# A nanobody against a mycobacterial polyketide cyclase

Target, a polyketide cyclase from Mycobacterium: MILTADRQIAASPAAVWELLVDLDAWPKWGPTIRGARLDEPHTELGLHATGMVQTSLLVSAPFEVTEFDPGRSWAWKVAGVPATRHRVDPVGDGARVSMSVPWWAAPYLTVCSIAVRRIDAMLTGA

Starting binder, a 114-residue nanobody: QVQLQESGGGLVQAGGSLRLSCAASGSILSTNPVGWYRQAPGKQREFVAISNRDFSLYAGSVKGRFTISRDNAKNTVYLQMNSLEPEDTAVYYCNVVRGRREYWGQGTQVTVSA

This is the structural model for those sequences.
Amino acid sequence: MILTADRQIAASPAAVWELLVDLDAWPKWGPTIRGARLDEPHTELGLHATGMVQTSLLVSAPFEVTEFDPGRSWAWKVAGVPATRHRVDPVGDGARVSMSVPWWAAPYLTVCSIAVRRIDAMLTGA
Amino acid sequence: QVQLQESGGGLVQAGGSLRLSCAASGSILSTNPVGWYRQAPGKQREFVAISNRDFSLYAGSVKGRFTISRDNAKNTVYLQMNSLEPEDTAVYYCNVVRGRREYWGQGTQVTVSA
């Protein structure tokens, strides 16, 4: 069972996508993220890319990208555990951003709800 | 009622630079997110850059070469384009979002010759 938080945004799907894949942007919309970096030789997010994410609660954790559909979606494992799936769909001239978690991570859905609202504010000023 | 006007496009050789301007009446550009988009013939419109008060965001293909900036006194947003490549050839549009409404300019042509 997968739980999803989503939001419709009056901005292009490409702008939403860039926020989702730019590691420097993650702390701006991800309330539990303090920073992130990719392991060499990776220079951008992509399938099987690995790196470290710094959480607001604790120390850094390793991650691996397990799904990557450019411009549409990506998902990852953090510390070996399946984590969020991030998705963008075109809706008219705008977009719908979605963040999904496994059912056993249900409390994290509130974090995802905050994240999609922050993405909207960053792109539309809402 | 909001009118946006792009300018600064033209023909330039590869490796050259151009600065695009997006001007509007009123203060809409100083108080709202402003974006630049481009569309090459036969292709979908592509995100280039967006600026809001707290950050600037760039498409990967232009990062490090393009810089967005604002002159709030003139209600104008600029896109400085350096190290231009033929692949940057397109009509460039500025865009502003206020509330749930999008406003677009008419576009300015940028052509980069080899």

Residues are numbered sequentially along each chain, not by an antibody scheme. The site joins two largely helical stretches of the target. One runs from around Ala10 to Lys28 and sets Ala14, Ala15 and Leu19 beside the acidic Glu18, Asp22 and Asp24. The other is the C-terminal end, from Asp120 to Ala126.

At the start, binder Phe47 and Leu57 rest on the first stretch, Pro33, Ile50 and Val97 rest on the second, and Phe55 spans the two. All structures and outcomes here are model predictions, not experimental results. Each mutant is made from, and compared with, the working design, meaning the best sequence up to that point.

## CDR1 and the CDR2 patch around position 57

The first mutant changes binder Pro33 to Tyr. This CDR1 proline lies against target Leu123, Thr124 and Gly125. The predicted affinity conferred by the mutation trails that of the working design by a wide margin. No reliable bound arrangement emerges, perhaps because tyrosine cannot fit where the compact proline sits. Pro33 stays.

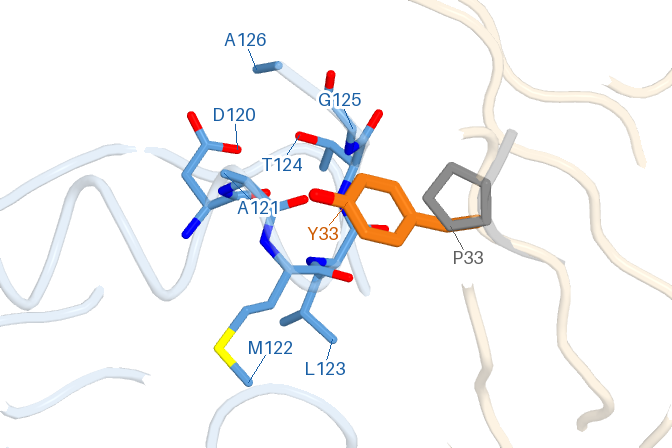
Binder Pro33 (gray) to Tyr (orange), overlaid on the earlier pose, with target Asp120 through Ala126 in blue. In every panel, a dashed line is a polar contact in that particular model; a bond that most other predictions lack is treated as absent in the text.

Next, binder Leu57 to His is paired with Glu102 to Ala. Leu57, in CDR2, rests on target Glu18 and Leu19, while Glu102, in CDR3, grazes Ala10 and Ala11. Against the target, the pair makes for an essentially unchanged binder in the prediction and is not adopted. His57 contacts target Leu19, Asp22 and Ala25 and hydrogen-bonds to Asp22 and Lys28. These polar bonds may only repay the cost of displacing water.

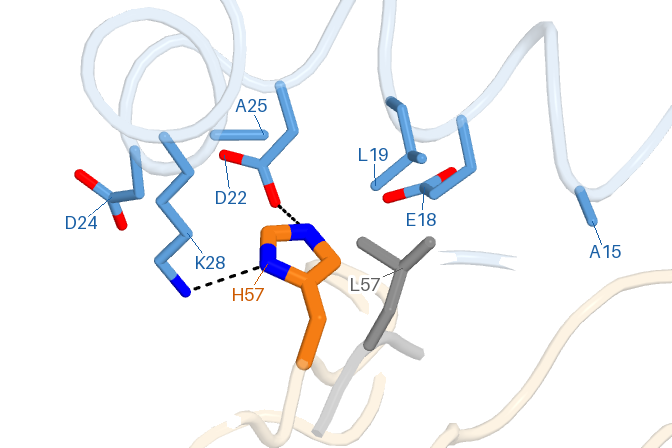
Binder Leu57 to His, with target Glu18, Leu19, Asp22, Ala25 and Lys28.

Binder Leu57 to Val comes with Arg100 to Lys, replacing the leucine on target Glu18 and Leu19 and a CDR3 arginine that just reaches target Ala10. The combination is predicted to be about neutral for binding, and the working design stands. Valine keeps both of the leucine's partners, which may explain the tolerance, while Lys100 makes no lasting contact.

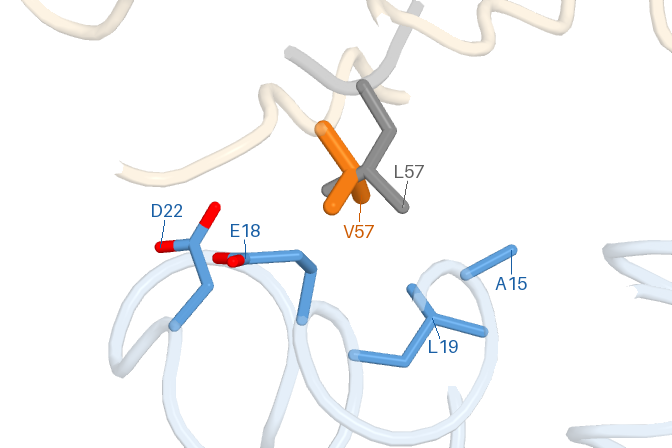
Binder Leu57 to Val, with target Ala15, Glu18, Leu19 and Asp22.

Another mutant combines binder Pro33 to Leu with Ala59 to Ser. The proline covers target Leu123 through Gly125, and Ala59, in CDR2, brushes target Glu18. Relative to the working design, the pair seems in the model to strongly disfavor complex formation. The binder cannot be placed with confidence. A larger residue at 33 is again the suspect, though the serine may contribute.

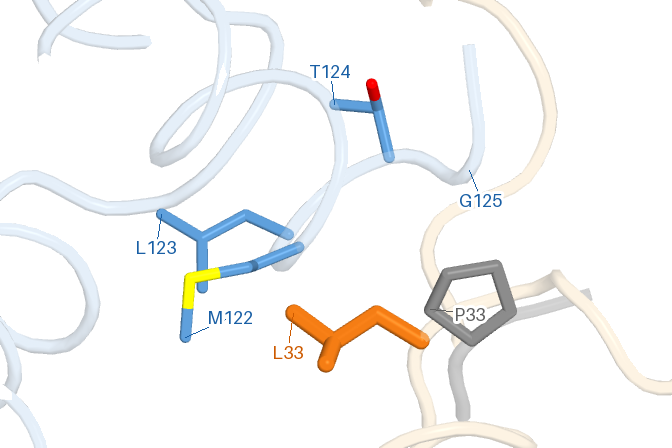
Binder Pro33 to Leu, with target Met122 through Gly125.

Binder Leu57 to Ile and Arg100 to Tyr alter the contact with target Glu18 and Leu19 and the slight one with Ala10. The computed affinity of this mutant falls far short of the working design's. Its docking is uncertain, so contacts offer no explanation. Either isoleucine's shape or the new aromatic ring could be responsible.

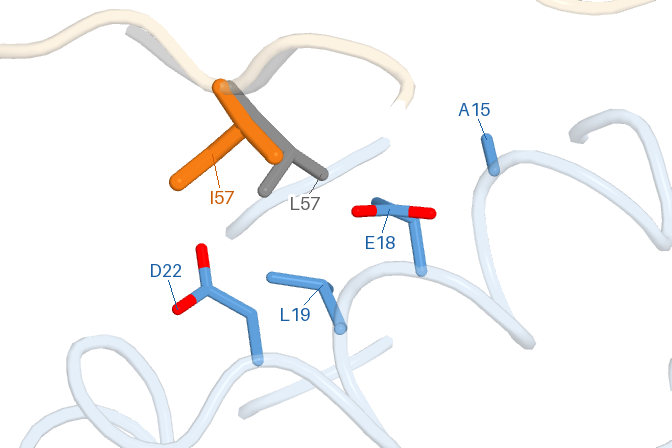
Binder Leu57 to Ile, overlaid on the earlier pose, with target Ala15, Glu18, Leu19 and Asp22.

Binder Leu57 to Asp and Ala59 to Gly both sit by target Glu18, which the leucine presses against and the alanine only skims. Together they make for a much worse predicted binder, with no dependable placement on the target. Aspartate would plausibly be repelled by target Glu18 and Asp22, and glycine may loosen the binder's backbone. The starting sequence remains the working design.

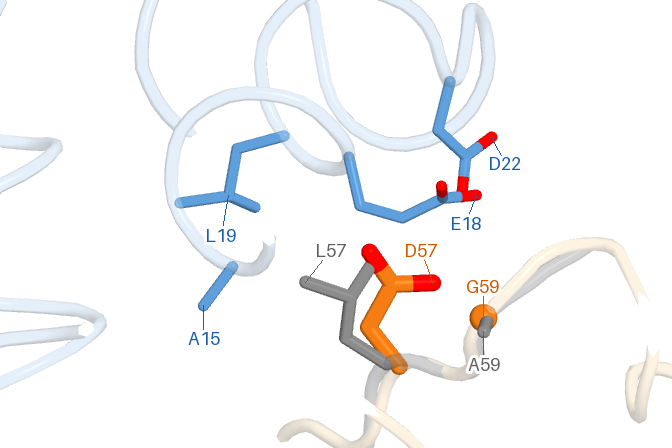
Binder Leu57 to Asp and Ala59 to Gly, overlaid on the earlier pose, with target Glu18, Leu19 and Asp22.

## CDR3 and CDR2 across the two helical stretches

Binder Val97 to Asn changes a CDR3 residue that leans on target Thr124. The mutation is predicted to be favorable for binding and enters the working design. Asn97 still meets Thr124. Elsewhere, binder Phe55 gains target Leu19, binder Ile50 leaves target Leu123, and binder Lys63 moves its salt bridge from target Asp22 to Glu18. An amide may suit the nearby target backbone better than valine does, although it shows no new hydrogen bond in this mutant.

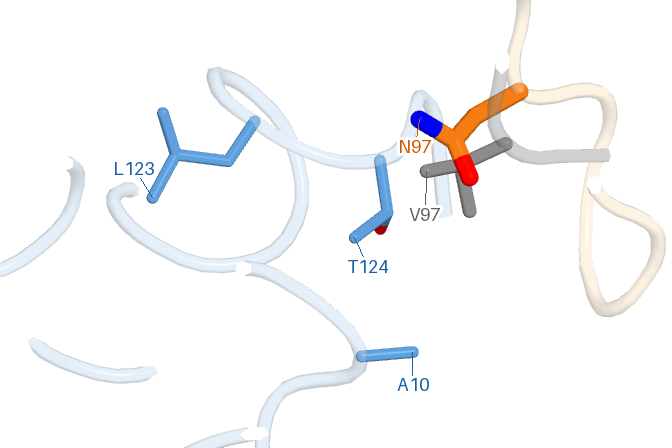
Binder Val97 to Asn, with target Ala10, Leu123 and Thr124.

Binder Leu57 to Tyr replaces a leucine now lying against target Ala15, Glu18 and Leu19. In the prediction, the mutation seems to disfavor complex formation heavily, and leucine stays. No trustworthy pose results, suggesting that the long aromatic side chain is hard to accommodate against this helix.

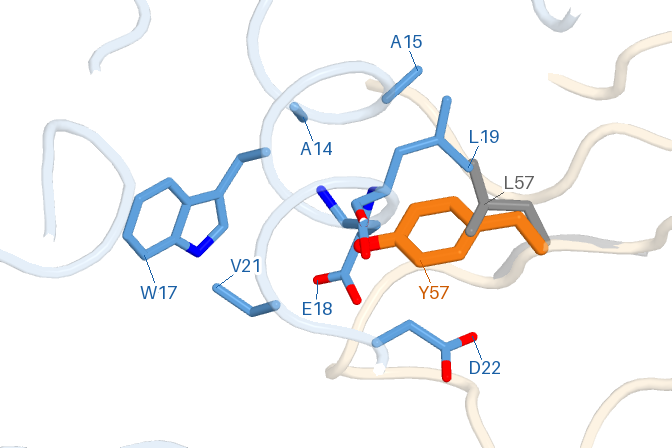
Binder Leu57 to Tyr, overlaid on the earlier pose, with target Ala15, Glu18, Leu19 and Asp22.

Binder Phe55 to Leu exchanges a CDR2 ring that touches target Leu19, Lys28 and Met122. The predicted affinity conferred by leucine exceeds that of the working design, and it is kept. Leu55 retains those partners, while salt bridges appear from binder Asp54 to target Lys28 and from binder Arg100 to target Asp120. The smaller side chain may let the loops settle better, even though Arg100 also nears the like charge of target Arg7.

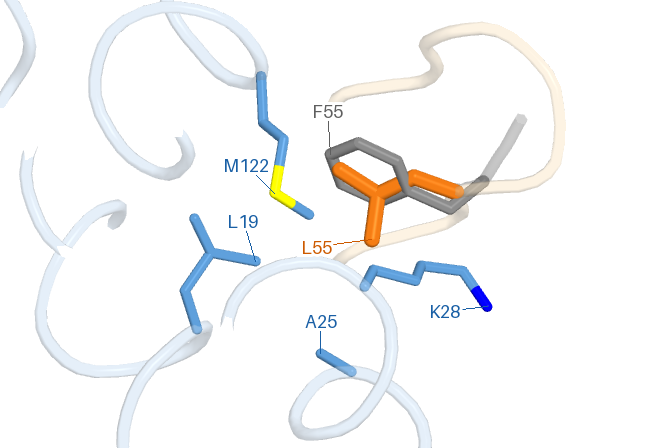
Binder Phe55 to Leu, with target Leu19, Ala25, Lys28 and Met122.

In CDR3, binder Arg98 to Ala accompanies Glu102 to Gln. The arginine has no consistent target partner, and the glutamate grazes target Ala10. The pair makes for a better predicted binder, and both mutations carry forward. Ala98 stays out of steady contact, but binder Gln102 and Asn97 now hydrogen-bond to the backbone of target Ala10. Glutamine can donate a hydrogen bond to a carbonyl where glutamate cannot, a plausible benefit that cannot be separated from removing the arginine.

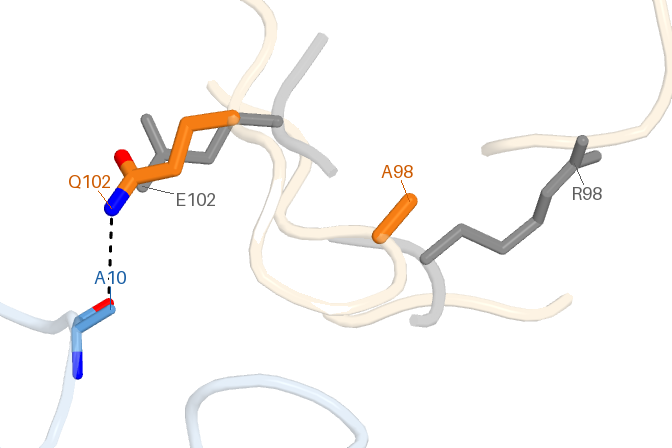
Binder Arg98 to Ala and Glu102 to Gln, with target Ala10.

Binder Asn52 to Ile is combined with Gly99 to Ala. Asn52, in CDR2, hydrogen-bonds to the backbone of target Ala121 and Met122, and Gly99, in CDR3, lightly touches target Thr124. The mutations are computed to be favorable for binding and join the working design. Ile52 rests on target Met122, Ala99 forms a backbone-to-backbone hydrogen bond with target Gly125, and binder Leu55 shifts from target Leu19 and Met122 toward Asp24 and Ala25. The gain could come from nonpolar packing, a stiffer CDR3, or both.

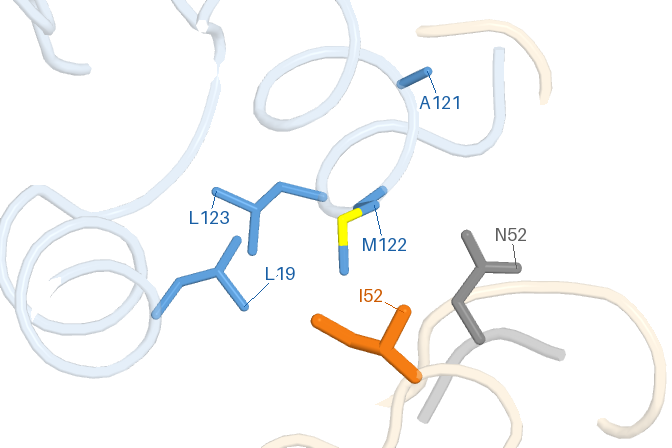
Binder Asn52 to Ile, with target Leu19, Ala121, Met122 and Leu123.

## The CDR2 face along target Glu18 to Lys28

Binder Asn32 to Arg comes with Leu55 to Tyr. Asn32, in CDR1, just reaches target Gly125, and Leu55 sits on target Asp24, Ala25 and Lys28. Relative to the working design, the pair is expected to strongly disfavor complex formation and is dropped. Tyr55 keeps the leucine's partners and hydrogen-bonds to target Asp22, while Arg32 finds no stable contact. Binder Leu57 loses target Asp22, and the backbone bond from binder Ala99 slips from target Gly125 to Thr124. Either mutation may be shifting how the binder sits.

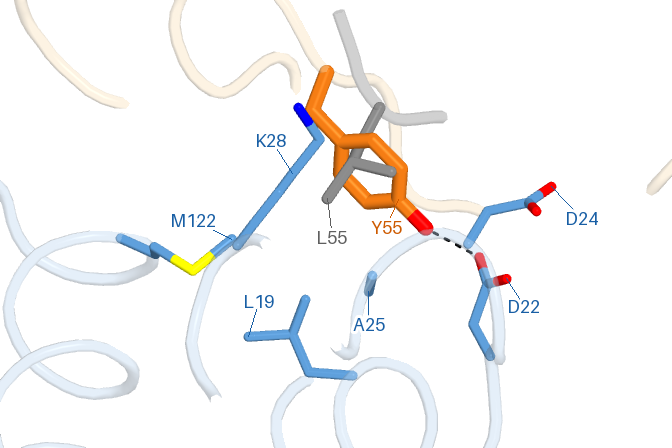
Binder Leu55 to Tyr, with target Asp22, Asp24, Ala25 and Lys28.

Binder Leu55 to Ile is paired with Asn97 to Leu. Leu55 meets target Asp24, Ala25 and Lys28, while Asn97 now hydrogen-bonds to the backbone of target Leu123 and rests on Thr124. The modelled affinity trails the working design's badly, and no convincing complex forms. Leucine cannot make the amide's hydrogen bond, and isoleucine's branching may distort CDR2, but neither effect is isolated.

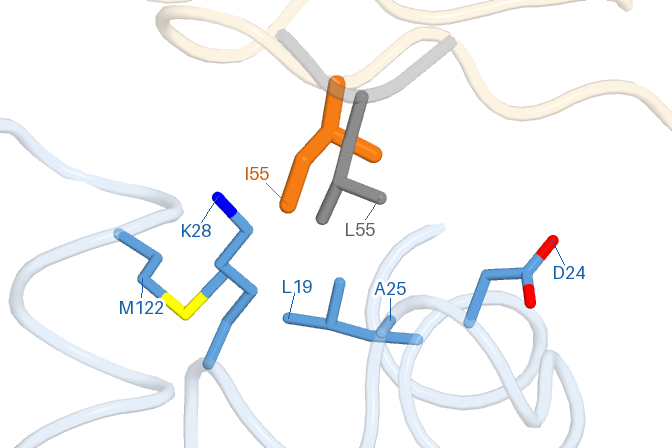
Binder Leu55 to Ile, with target Leu19, Asp24, Ala25, Lys28 and Met122.

Binder Leu57 to Ser shortens a side chain that covers target Glu18, Leu19 and Asp22. Against the target, this makes for a worse binder in the prediction, so leucine remains. Ser57 touches target Glu18 and hydrogen-bonds to it and to Asp22, but no longer covers Leu19. The binder also loses its Lys63 salt bridge and its Ala99 bond to target Gly125. The new hydrogen bonds apparently do not offset these losses.

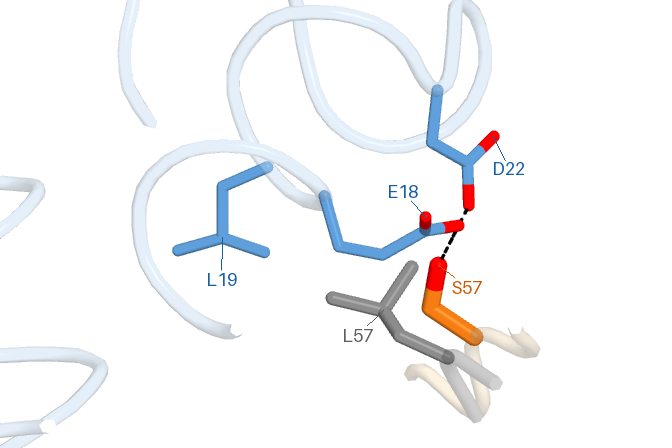
Binder Leu57 to Ser, with target Glu18, Leu19 and Asp22.

Binder Ile52 to Ala and Asp54 to Thr change, respectively, the residue on target Met122 and the salt-bridge partner of target Lys28. The pair is predicted to be very unfavorable for binding and is not kept. Both new side chains make only glancing contact, and binder Leu57 and Lys63 lose their hold on target Glu18. Giving up packing and a charge pair together probably explains the drop, in unknown shares.

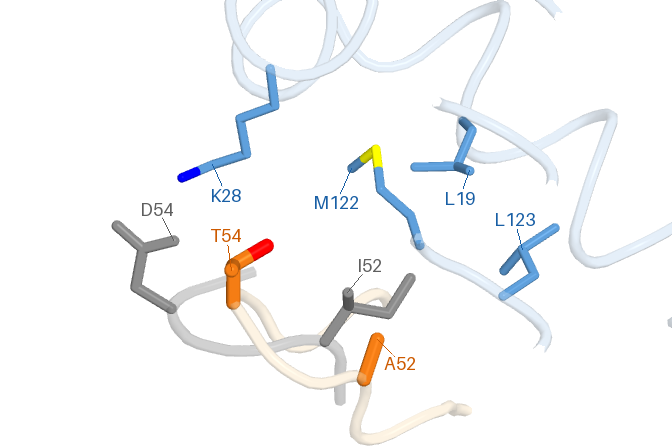
Binder Ile52 to Ala and Asp54 to Thr, with target Leu19, Lys28, Met122 and Leu123.

Binder Leu57 to Tyr recurs in the present background, where leucine lies on target Glu18, Leu19 and Asp22. In the model, it seems to disfavor complex formation sharply. This time the ring keeps those contacts and hydrogen-bonds to Asp22, but binder Phe47 loses target Ala15, and binder Leu55 loses target Asp24 and Ala25. Tyrosine appears to fit only at its neighbors' expense.

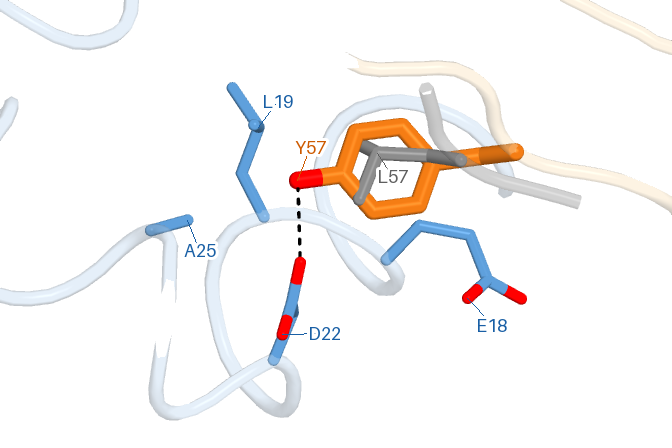
Binder Leu57 to Tyr, with target Glu18, Leu19, Asp22 and Ala25.

Binder Ser56 to Ile is combined with Leu57 to Tyr. The serine brushes target Asp22, beside the leucine on Glu18, Leu19 and Asp22. The predicted affinity of this mutant lies far below that of the working design, which stands. Ile56 makes no persistent contact, Tyr57 repeats its contacts from the previous mutant, and binder Pro33, Phe47 and Leu55 each give up some packing. The tyrosine is the likely cause, since it is similarly costly alone.

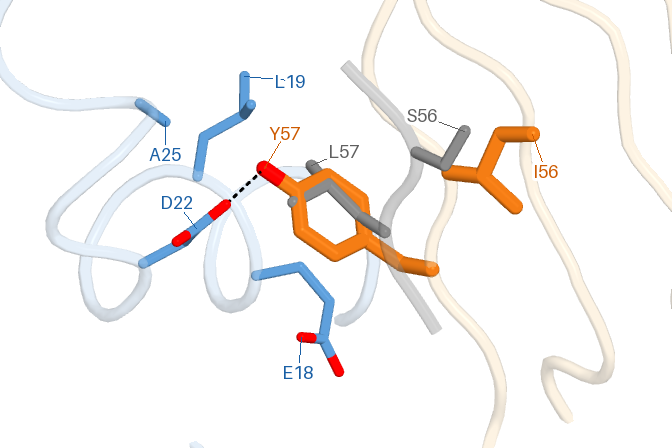
Binder Ser56 to Ile and Leu57 to Tyr, with target Glu18, Leu19, Asp22 and Ala25.

## The whole interface

The best design carries Asn52 to Ile, Phe55 to Leu, Val97 to Asn, Arg98 to Ala, Gly99 to Ala and Glu102 to Gln. It is predicted to bind far better than the start, and its interface is modelled with confidence.

Final binder: QVQLQESGGGLVQAGGSLRLSCAASGSILSTNPVGWYRQAPGKQREFVAISIRDLSLYAGSVKGRFTISRDNAKNTVYLQMNSLEPEDTAVYYCNVNAARRQYWGQGTQVTVSA

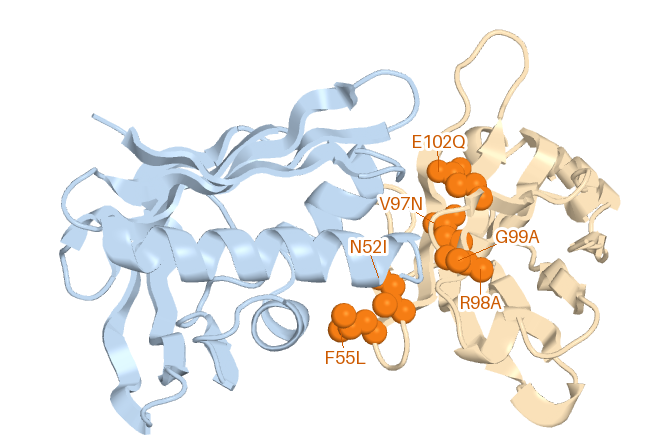
The final complex, with the target pale blue, the binder pale orange and side chains that differ from the start as orange spheres.

Along target Ala14 to Lys28, the predictions favor medium-sized aliphatic side chains flanked by complementary charges. Binder Leu57 covers target Glu18, Leu19 and Asp22, and binder Leu55 covers target Asp24, Ala25 and Lys28. Binder Asp54 and Lys63 pair with target Lys28 and Glu18, while framework Tyr37 and Phe47 rest on target Ser12, Ala14 and Ala15. At binder position 57, histidine and valine appear tolerated within double mutants, but nothing tried improves on leucine.

At the target's C-terminal end, the predictions favor compact packing and bonds to the backbone. Binder Pro33 fits against target Leu123 and Gly125, and binder Ile52 against target Met122. CDR3 residues Asn97, Ala99 and Arg100 bond to the backbone of target Leu123, Gly125 and Thr124, respectively, with Arg100 also pairing with target Asp120. Nearby, binder Gln102 bonds to the backbone of target Ala10. Of the adopted mutations, only those at 55 and 97 are supported individually.

The predictions argue against large residues at binder position 33 and against tyrosine or serine at 57. With less certainty, because the mutations come in pairs, they also discourage aspartate at 57, tyrosine or isoleucine at 55, leucine at 97, and surrendering the contacts of Ile52 and Asp54. An added hydrogen bond to target Asp22 brings no predicted gain in any mutant that makes one, so preserving the packing around it comes first.